Interviewer: The starting design is an 89-residue minibinder against the bacterial mRNA interferase PemK.

Starting design: SPVREVYLLMADALENAGEKEYAKIFREIASSMTDRQLPGNIAPIYLALLAAIEDEKTKEELRKAFKKLEKIAENNPNARAFIKFFLAQ

Target: MVERFAILLVALDPTRGSELQKTRPCVVVSPSEINVRLRTVVIAPITSNVKNYPTRITIDQENVRGSIALDQIRAIDKIRIVAKIGSLDERLAMIVADRLVEFFHY

Predicted structure:
């Protein structure tokens, strides 16, 4: 089961064969209820390129440091999940959830 | 809620395309969300669903339903920009 706000290691490039696979930490942003029902999940990559954008949220947890890029959310097939490496702490999860509401609030 | 209506339109698109199980699941999930949860989840749900569906005609109907958010968000330039971004995916 892929839970919302899990931190995953994801193969983001389609393979050109099996020789080189670029992996990146990503945050699950799709709700857990959809994740269990679909073959896909939606993630926001964590980038080292720290920018002061409203779509970027700084993460500095024990094993994960960078910028959660909400402007780069995209769907992936679950087969591209390499490993779960953690979860957002509760405070950061609330910040991400609130930011998504702010972007789409009418 | 105007956003809930867009969820229901996406479910209708799925049902009309013969994706009756996805349509049922989607309606159940949409009905369980609060008015605050609906706008925060619609783009991630739309993208996950769009990627899970292989039939291009069904994808087109989902895009049409999602596009109705542009009218709902016409007075919020940031929301409109994000809706256009997701429509381009």
């Amino acid at each position: 089961m892929v839970e919302r706000f899990a931190i995953l290691l994801v193969a983001l490039d389609p393979t050109r064969g099996s020789e080189l696979q670029k992996t990146r930490p990503c945050v699950v942003v799709s709700p857990s209820e959809i994740n269990v029902r679909l073959r896909t999940v939606v993630i926001a990559p964590i980038t080292s390129n720290v920018k002061n954008y409203p779509t970027r949220i700084t993460i500095d947890q024990e094993n994960v440091r960078g910028s959660i890029a909400l402007d780069q959310i995209r769907a992936i097939d679950k087969i591209r999940i390499v490993a779960k490496i953690g979860s957002l702490d509760e405070r950061l999860a609330m910040i991400v959830a609130d930011r998504l509401v702010e972007f789409f609030h009418y | 809620s105007p956003v809930r209506e867009v969820y229901l339109l996406m479910a209708d698109a799925l049902e009309n395309a013969g994706e009756k199980e996805y349509a049922k699941i989607f309606r159940e999930i949409a009905s369980s969300m609060t008015d605050r949860q609906l706008p925060g989840n619609i783009a991630p749900i739309y993208l996950a669903l769009l990627a899970a569906i292989e039939d291009e005609k069904t994808k087109e109907e989902l895009r049409k339903a999602f596009k109705k958010l542009e009218k709902i968000a016409e007075n919020n330039p940031n929301a409109r920009a994000f809706i256009k971004f997701f429509l381009a995916q």

How does the binder sit?

Designer: Every structure and effect on binding here is a model's prediction, with no assay behind it. The binder's third helix supplies most contacts, running from the target's Asp98 and Val101 past Pro31 and Val42 to Thr40. Its second helix rests on target Glu33, Ile34, Arg37 and Leu38, and its fifth meets Ile73, Phe103 and Phe104.

Interviewer: What does the binder swap I72M do?

Designer: Ile72, in helix 4, only grazes target Tyr106. The variant scores about level with the start, which remains the running best. Methionine finds no lasting contact, so its flexible chain seems to add little.

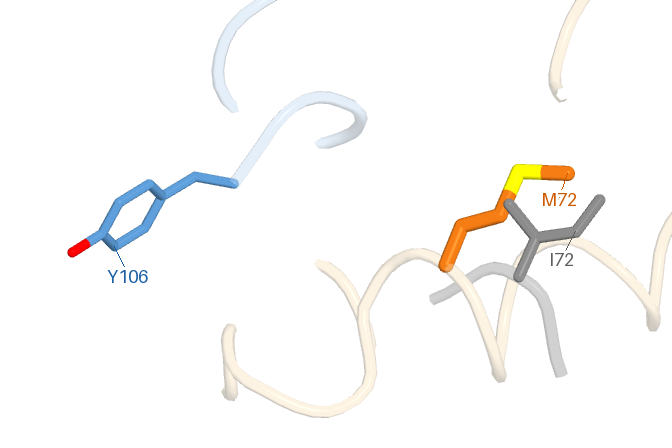
I72M beside target Tyr106, with the old side chain gray, the new one orange and target residues blue. The close-ups each come from a single predicted structure, whose polar contacts are dashed; a bond that most other predictions lack is treated as absent in the text.

Interviewer: And I45F?

Designer: Ile45, in helix 3, lies against target Pro31 and Ile34. This variant scores far below the start, and no reliable pose emerges. An aromatic ring may be too bulky for that spot.

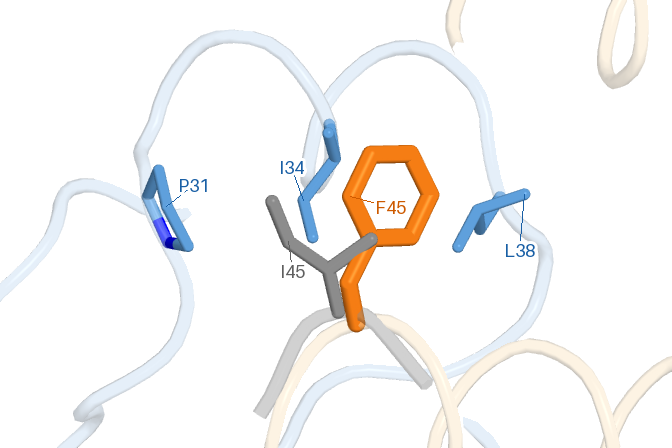
I45F with target Pro31, Ile34 and Leu38.

Interviewer: What about P44D, next door?

Designer: Pro44 nestles against target Val29, Ser30 and Val42. The swap is predicted to weaken binding greatly. The binder can't be placed with confidence, plausibly because burying a carboxylate against valines strips away its water without offering a compensating charge.

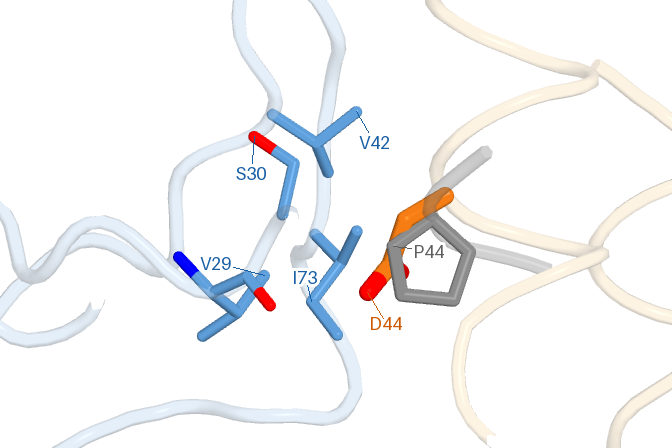
P44D with target Val29, Ser30, Val42 and Ile73.

Interviewer: How does A52E fare?

Designer: Ala52, late in helix 3, hardly reaches target Leu38, Arg39 and Thr40. The variant is a far better predicted binder and becomes the running best. Glutamate lies against all three, hydrogen-bonds to the backbone of Arg39 and Thr40 and to the Thr40 side chain, and forms a salt bridge with Arg39. That network probably outweighs the lost backbone hydrogen bond from binder Ala48 to target Thr40.

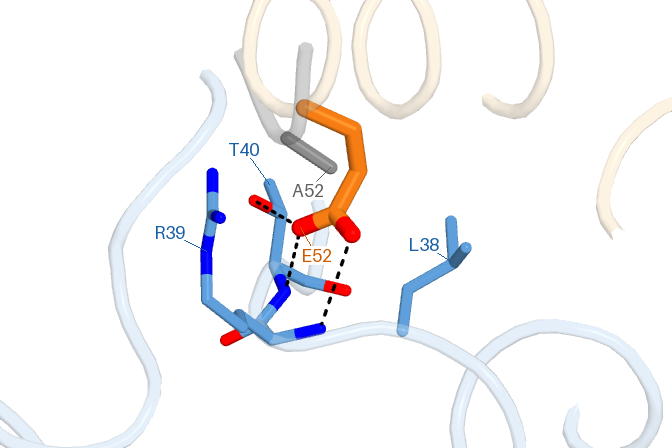
A52E with target Leu38, Arg39 and Thr40.

Interviewer: With that glutamate in place, what does F82I do?

Designer: Phe82, in helix 5, contacts target Leu100, Phe103 and Phe104. The variant scores below the running best. Isoleucine keeps only Phe103, suggesting that the broad ring covers this hydrophobic patch better than a shorter, branched chain.

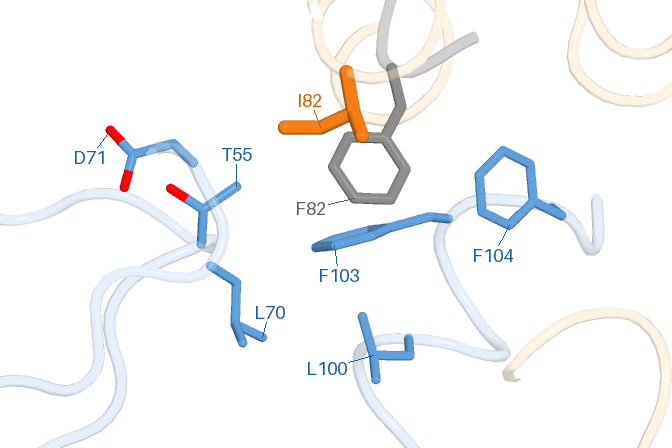
F82I with target Thr55, Leu70, Asp71, Leu100, Phe103 and Phe104.

Interviewer: And E52Y together with N76A?

Designer: Glu52 holds that polar network, while Asn76, in a binder loop, skims target Glu102 and Phe103. The pair is predicted to impair binding severely, leaving no dependable pose. Losing the carboxylate is a likely cause, though the two swaps can't be separated.

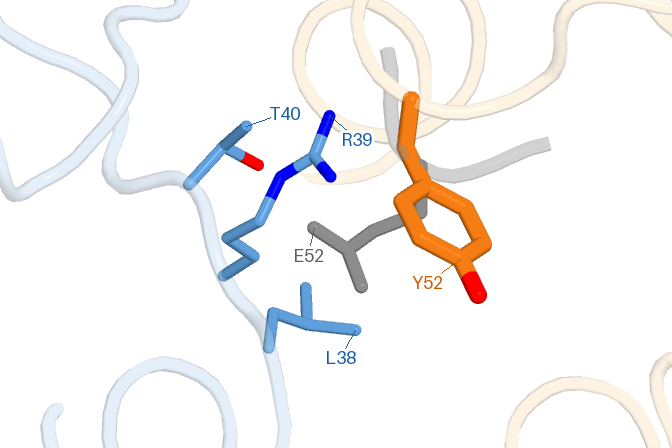
E52Y with target Leu38, Arg39 and Thr40.

Interviewer: What happens with I25L?

Designer: Ile25, in helix 2, leans on target Arg37. The variant is a poorer predicted binder. Leucine keeps Arg37 and adds target Ile34, but binder Glu28 loses its salt bridge to Arg37, and binder Ile29 loses target Glu33 and Ile34. The different branching may nudge the helix, costing more than it gains.

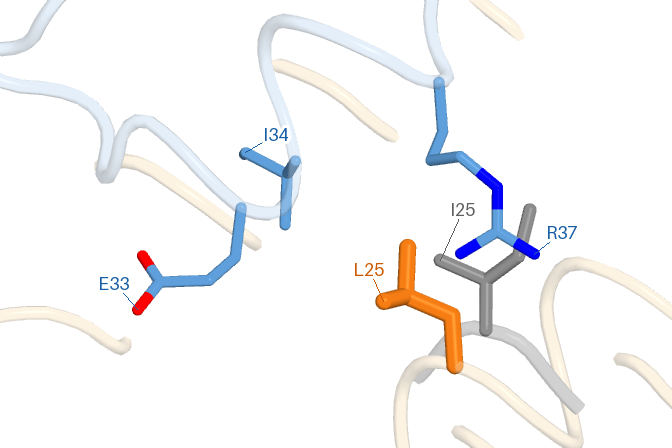
I25L with target Glu33, Ile34 and Arg37.

Interviewer: How about L49V with A73V?

Designer: In the running best, neither Leu49 in helix 3 nor Ala73 in helix 4 touches the target consistently. The variant scores above it, so both swaps carry forward. Val73 meets target Phe104, Val49 brushes target Leu38, and binder Ala48 regains its bond to Thr40, although a few packing contacts elsewhere drop out. Covering Phe104 may help, but neither swap can be credited alone.

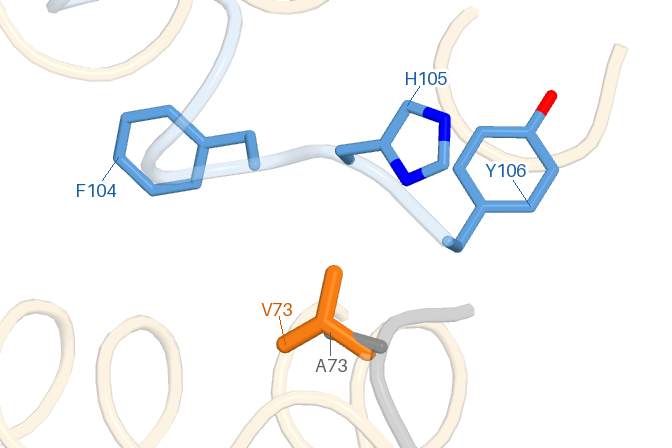
A73V with target Phe104, His105 and Tyr106.

Interviewer: What do P44W and L47T do together?

Designer: Pro44 still sits on target Val29, Ser30 and Val42, and binder Leu47 shares Val42. The result is a far poorer predicted binder with no trustworthy pose. Tryptophan may crowd the site, and threonine may give up hydrophobic contact; either could contribute.

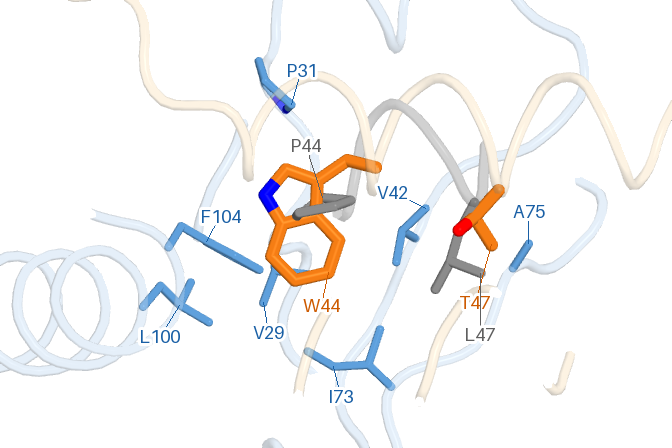
P44W and L47T with target Val29, Pro31, Val42, Ile73, Ala75, Leu100 and Phe104.

Interviewer: And I25Y with G40A?

Designer: Ile25 contacts target Arg37, and Gly40, in helix 3, lightly touches target Arg4, Leu100 and Val101. This variant scores far below the running best. Both swaps add bulk, so crowding is possible, but without a credible pose there are no contacts to explain it.

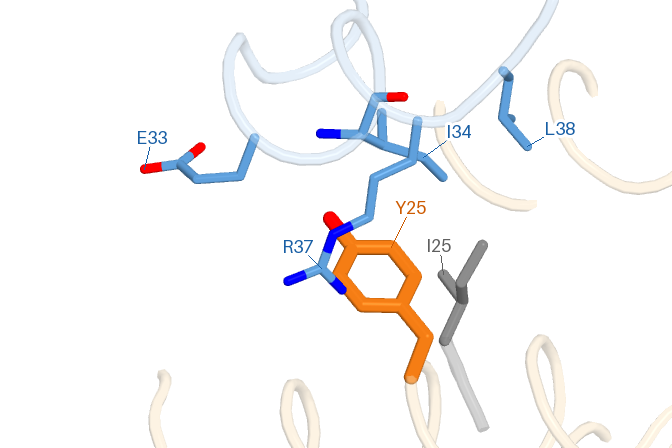
I25Y with target Glu33, Ile34, Arg37 and Leu38.

Interviewer: What does A79G do?

Designer: Ala79, in helix 5, just brushes target Phe103. Predicted binding is essentially unchanged, and the running best keeps alanine. Glycine brushes the same residue, and binder Asn78 now rests against it, so the methyl group seems dispensable.

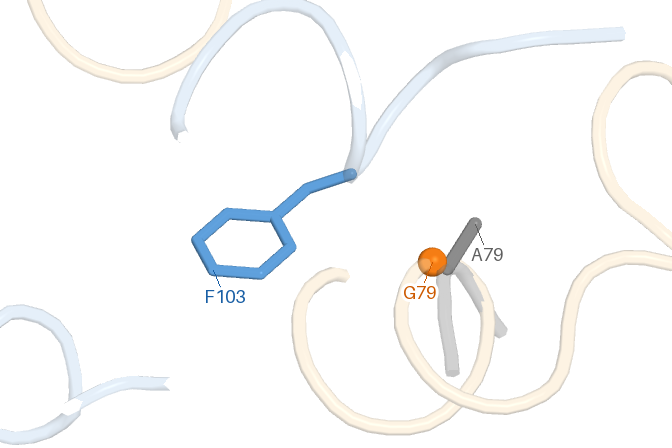
A79G with target Phe103.

Interviewer: And A79D, at the same position?

Designer: Replacing that alanine beside Phe103 with aspartate is predicted to weaken binding. Aspartate only grazes target Val101. Binder Val49 gains packing on target Leu38, but binder Ile42 and Ala43 lose Phe104, and binder Pro2 loses Tyr106. Since glycine is tolerated, the added charge or size probably shifts the binder on this aromatic patch.

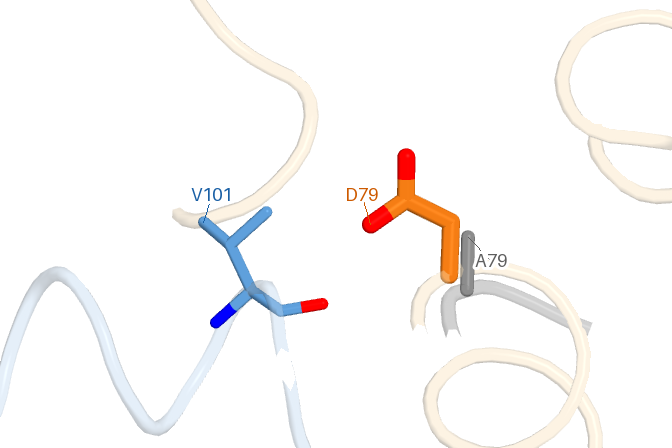
A79D with target Val101, the old binder laid onto the new pose.

Interviewer: How does N41F with A48E fare?

Designer: Both lie in helix 3. Asn41 hydrogen-bonds to target Arg4 and touches Pro31, while Ala48 makes a backbone hydrogen bond to target Thr40. Together the swaps are predicted to impair binding greatly, and the pose is uncertain. A lost polar partner or a crowded helix face could be responsible.

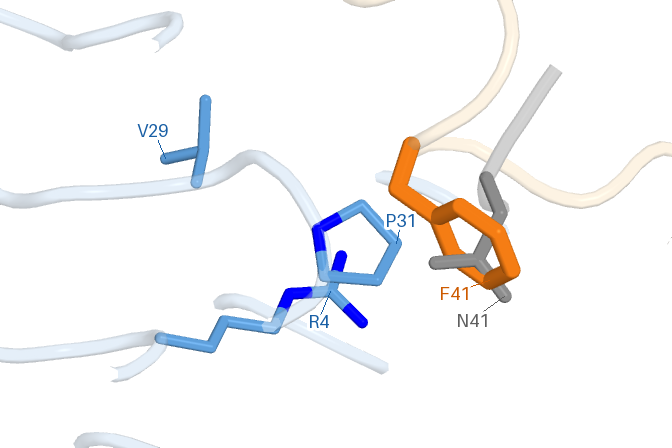
N41F with target Arg4, Val29 and Pro31, the variant laid onto the earlier design's pose.

Interviewer: What about L69A?

Designer: Leu69, in helix 4, presses on target Phe104. The variant scores below the running best. Alanine makes no stable contact, and binder Phe85 loses target Asp71. A methyl group is probably too short to reach Phe104 from here.

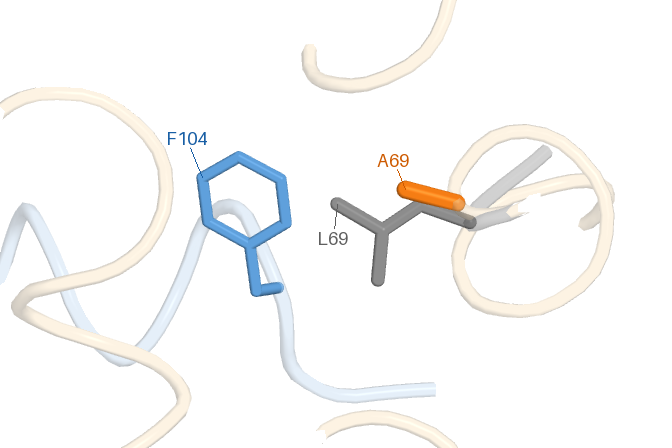
L69A with target Phe104.

Interviewer: And Y22M with P44R?

Designer: Tyr22, in helix 2, covers target Leu38, and Pro44 occupies its site at target Val29, Ser30 and Val42. This is a far poorer predicted binder, with no convincing pose. A long, charged arginine probably suits that small site badly, though the tyrosine swap may also matter.

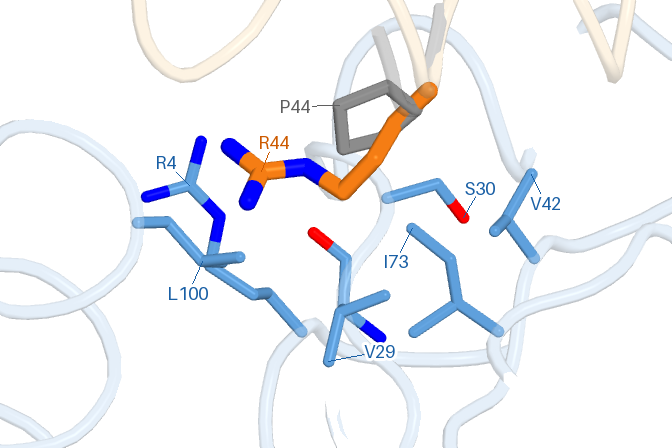
P44R with target Arg4, Val29, Ser30, Val42, Ile73 and Leu100.

Interviewer: What does E52L do?

Designer: Glu52 lies against target Leu38 and Arg39 and hydrogen-bonds to Arg39 and Thr40. The swap is predicted to weaken binding sharply. Leucine touches all three but makes none of those bonds, which suggests that glutamate's value lies in its polar chemistry more than in filling space.

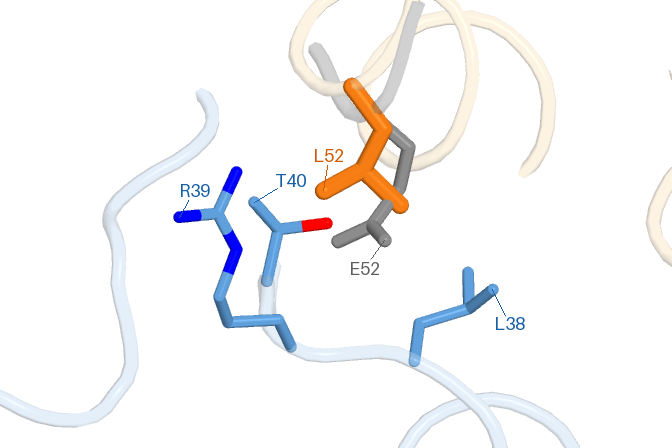
E52L with target Leu38, Arg39 and Thr40.

Interviewer: How about P39R?

Designer: Pro39, early in helix 3, makes only faint contact with target Leu100, Val101 and Phe104. The swap is predicted to strengthen binding and joins the running best. The new arginine hydrogen-bonds to the backbone of target Val101 and lies along Phe104, His105 and Tyr106. Binder Arg36 regains its salt bridge to target Asp98 and its contact with Val101, and binder Val73 adds Tyr106. Arginine's long chain and polar tip probably let it pack and bond at once.

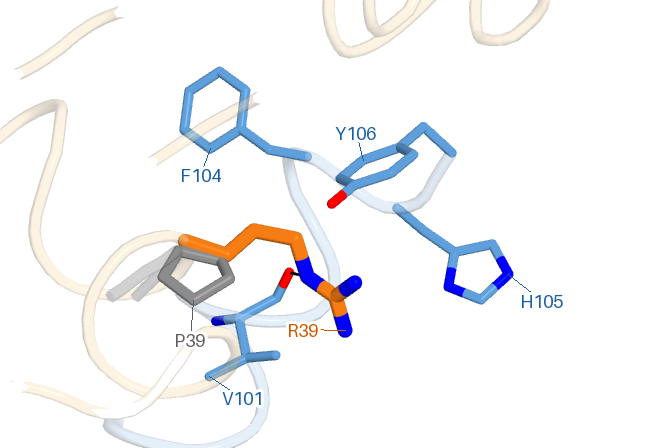
P39R with target Val101, Phe104, His105 and Tyr106.

Interviewer: Which design ranks highest overall?

Designer: The one carrying A52E, L49V, A73V and P39R. It scores far above the start, and its interface is predicted with confidence.

Final design: SPVREVYLLMADALENAGEKEYAKIFREIASSMTDRQLRGNIAPIYLAVLAEIEDEKTKEELRKAFKKLEKIVENNPNARAFIKFFLAQ

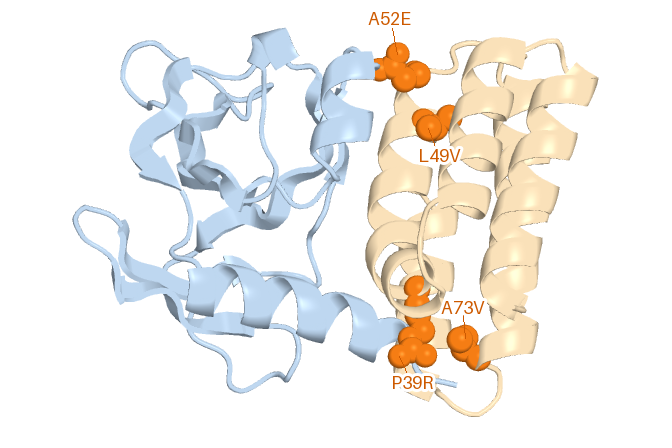
The whole final complex, with the target pale blue, the binder pale orange and side chains that differ from the start as orange spheres.

Interviewer: So what does this target want from a binder?

Designer: The predictions favor a third helix with a compact, nonpolar middle and long polar side chains on either side that reach the target's backbone. On the binder, that means Pro44 and Ile45 in the middle, Glu52 bonding to target Arg39 and Thr40, and the binder's own Arg39 bonding to target Val101.

They also favor hydrophobic cover for target Phe103, Phe104 and Tyr106: an aromatic ring at binder position 82, leucine's reach at 69, and possibly valine at 73, which was only scored as a swap alongside L49V. At binder position 25, isoleucine is preferred to leucine.

They disfavor aspartate at binder positions 44 and 79, a bulky ring at 45, and trading the hydrogen bonds at 52 for packing alone. Large residues at 44 also look unfavorable, though that evidence comes from paired swaps.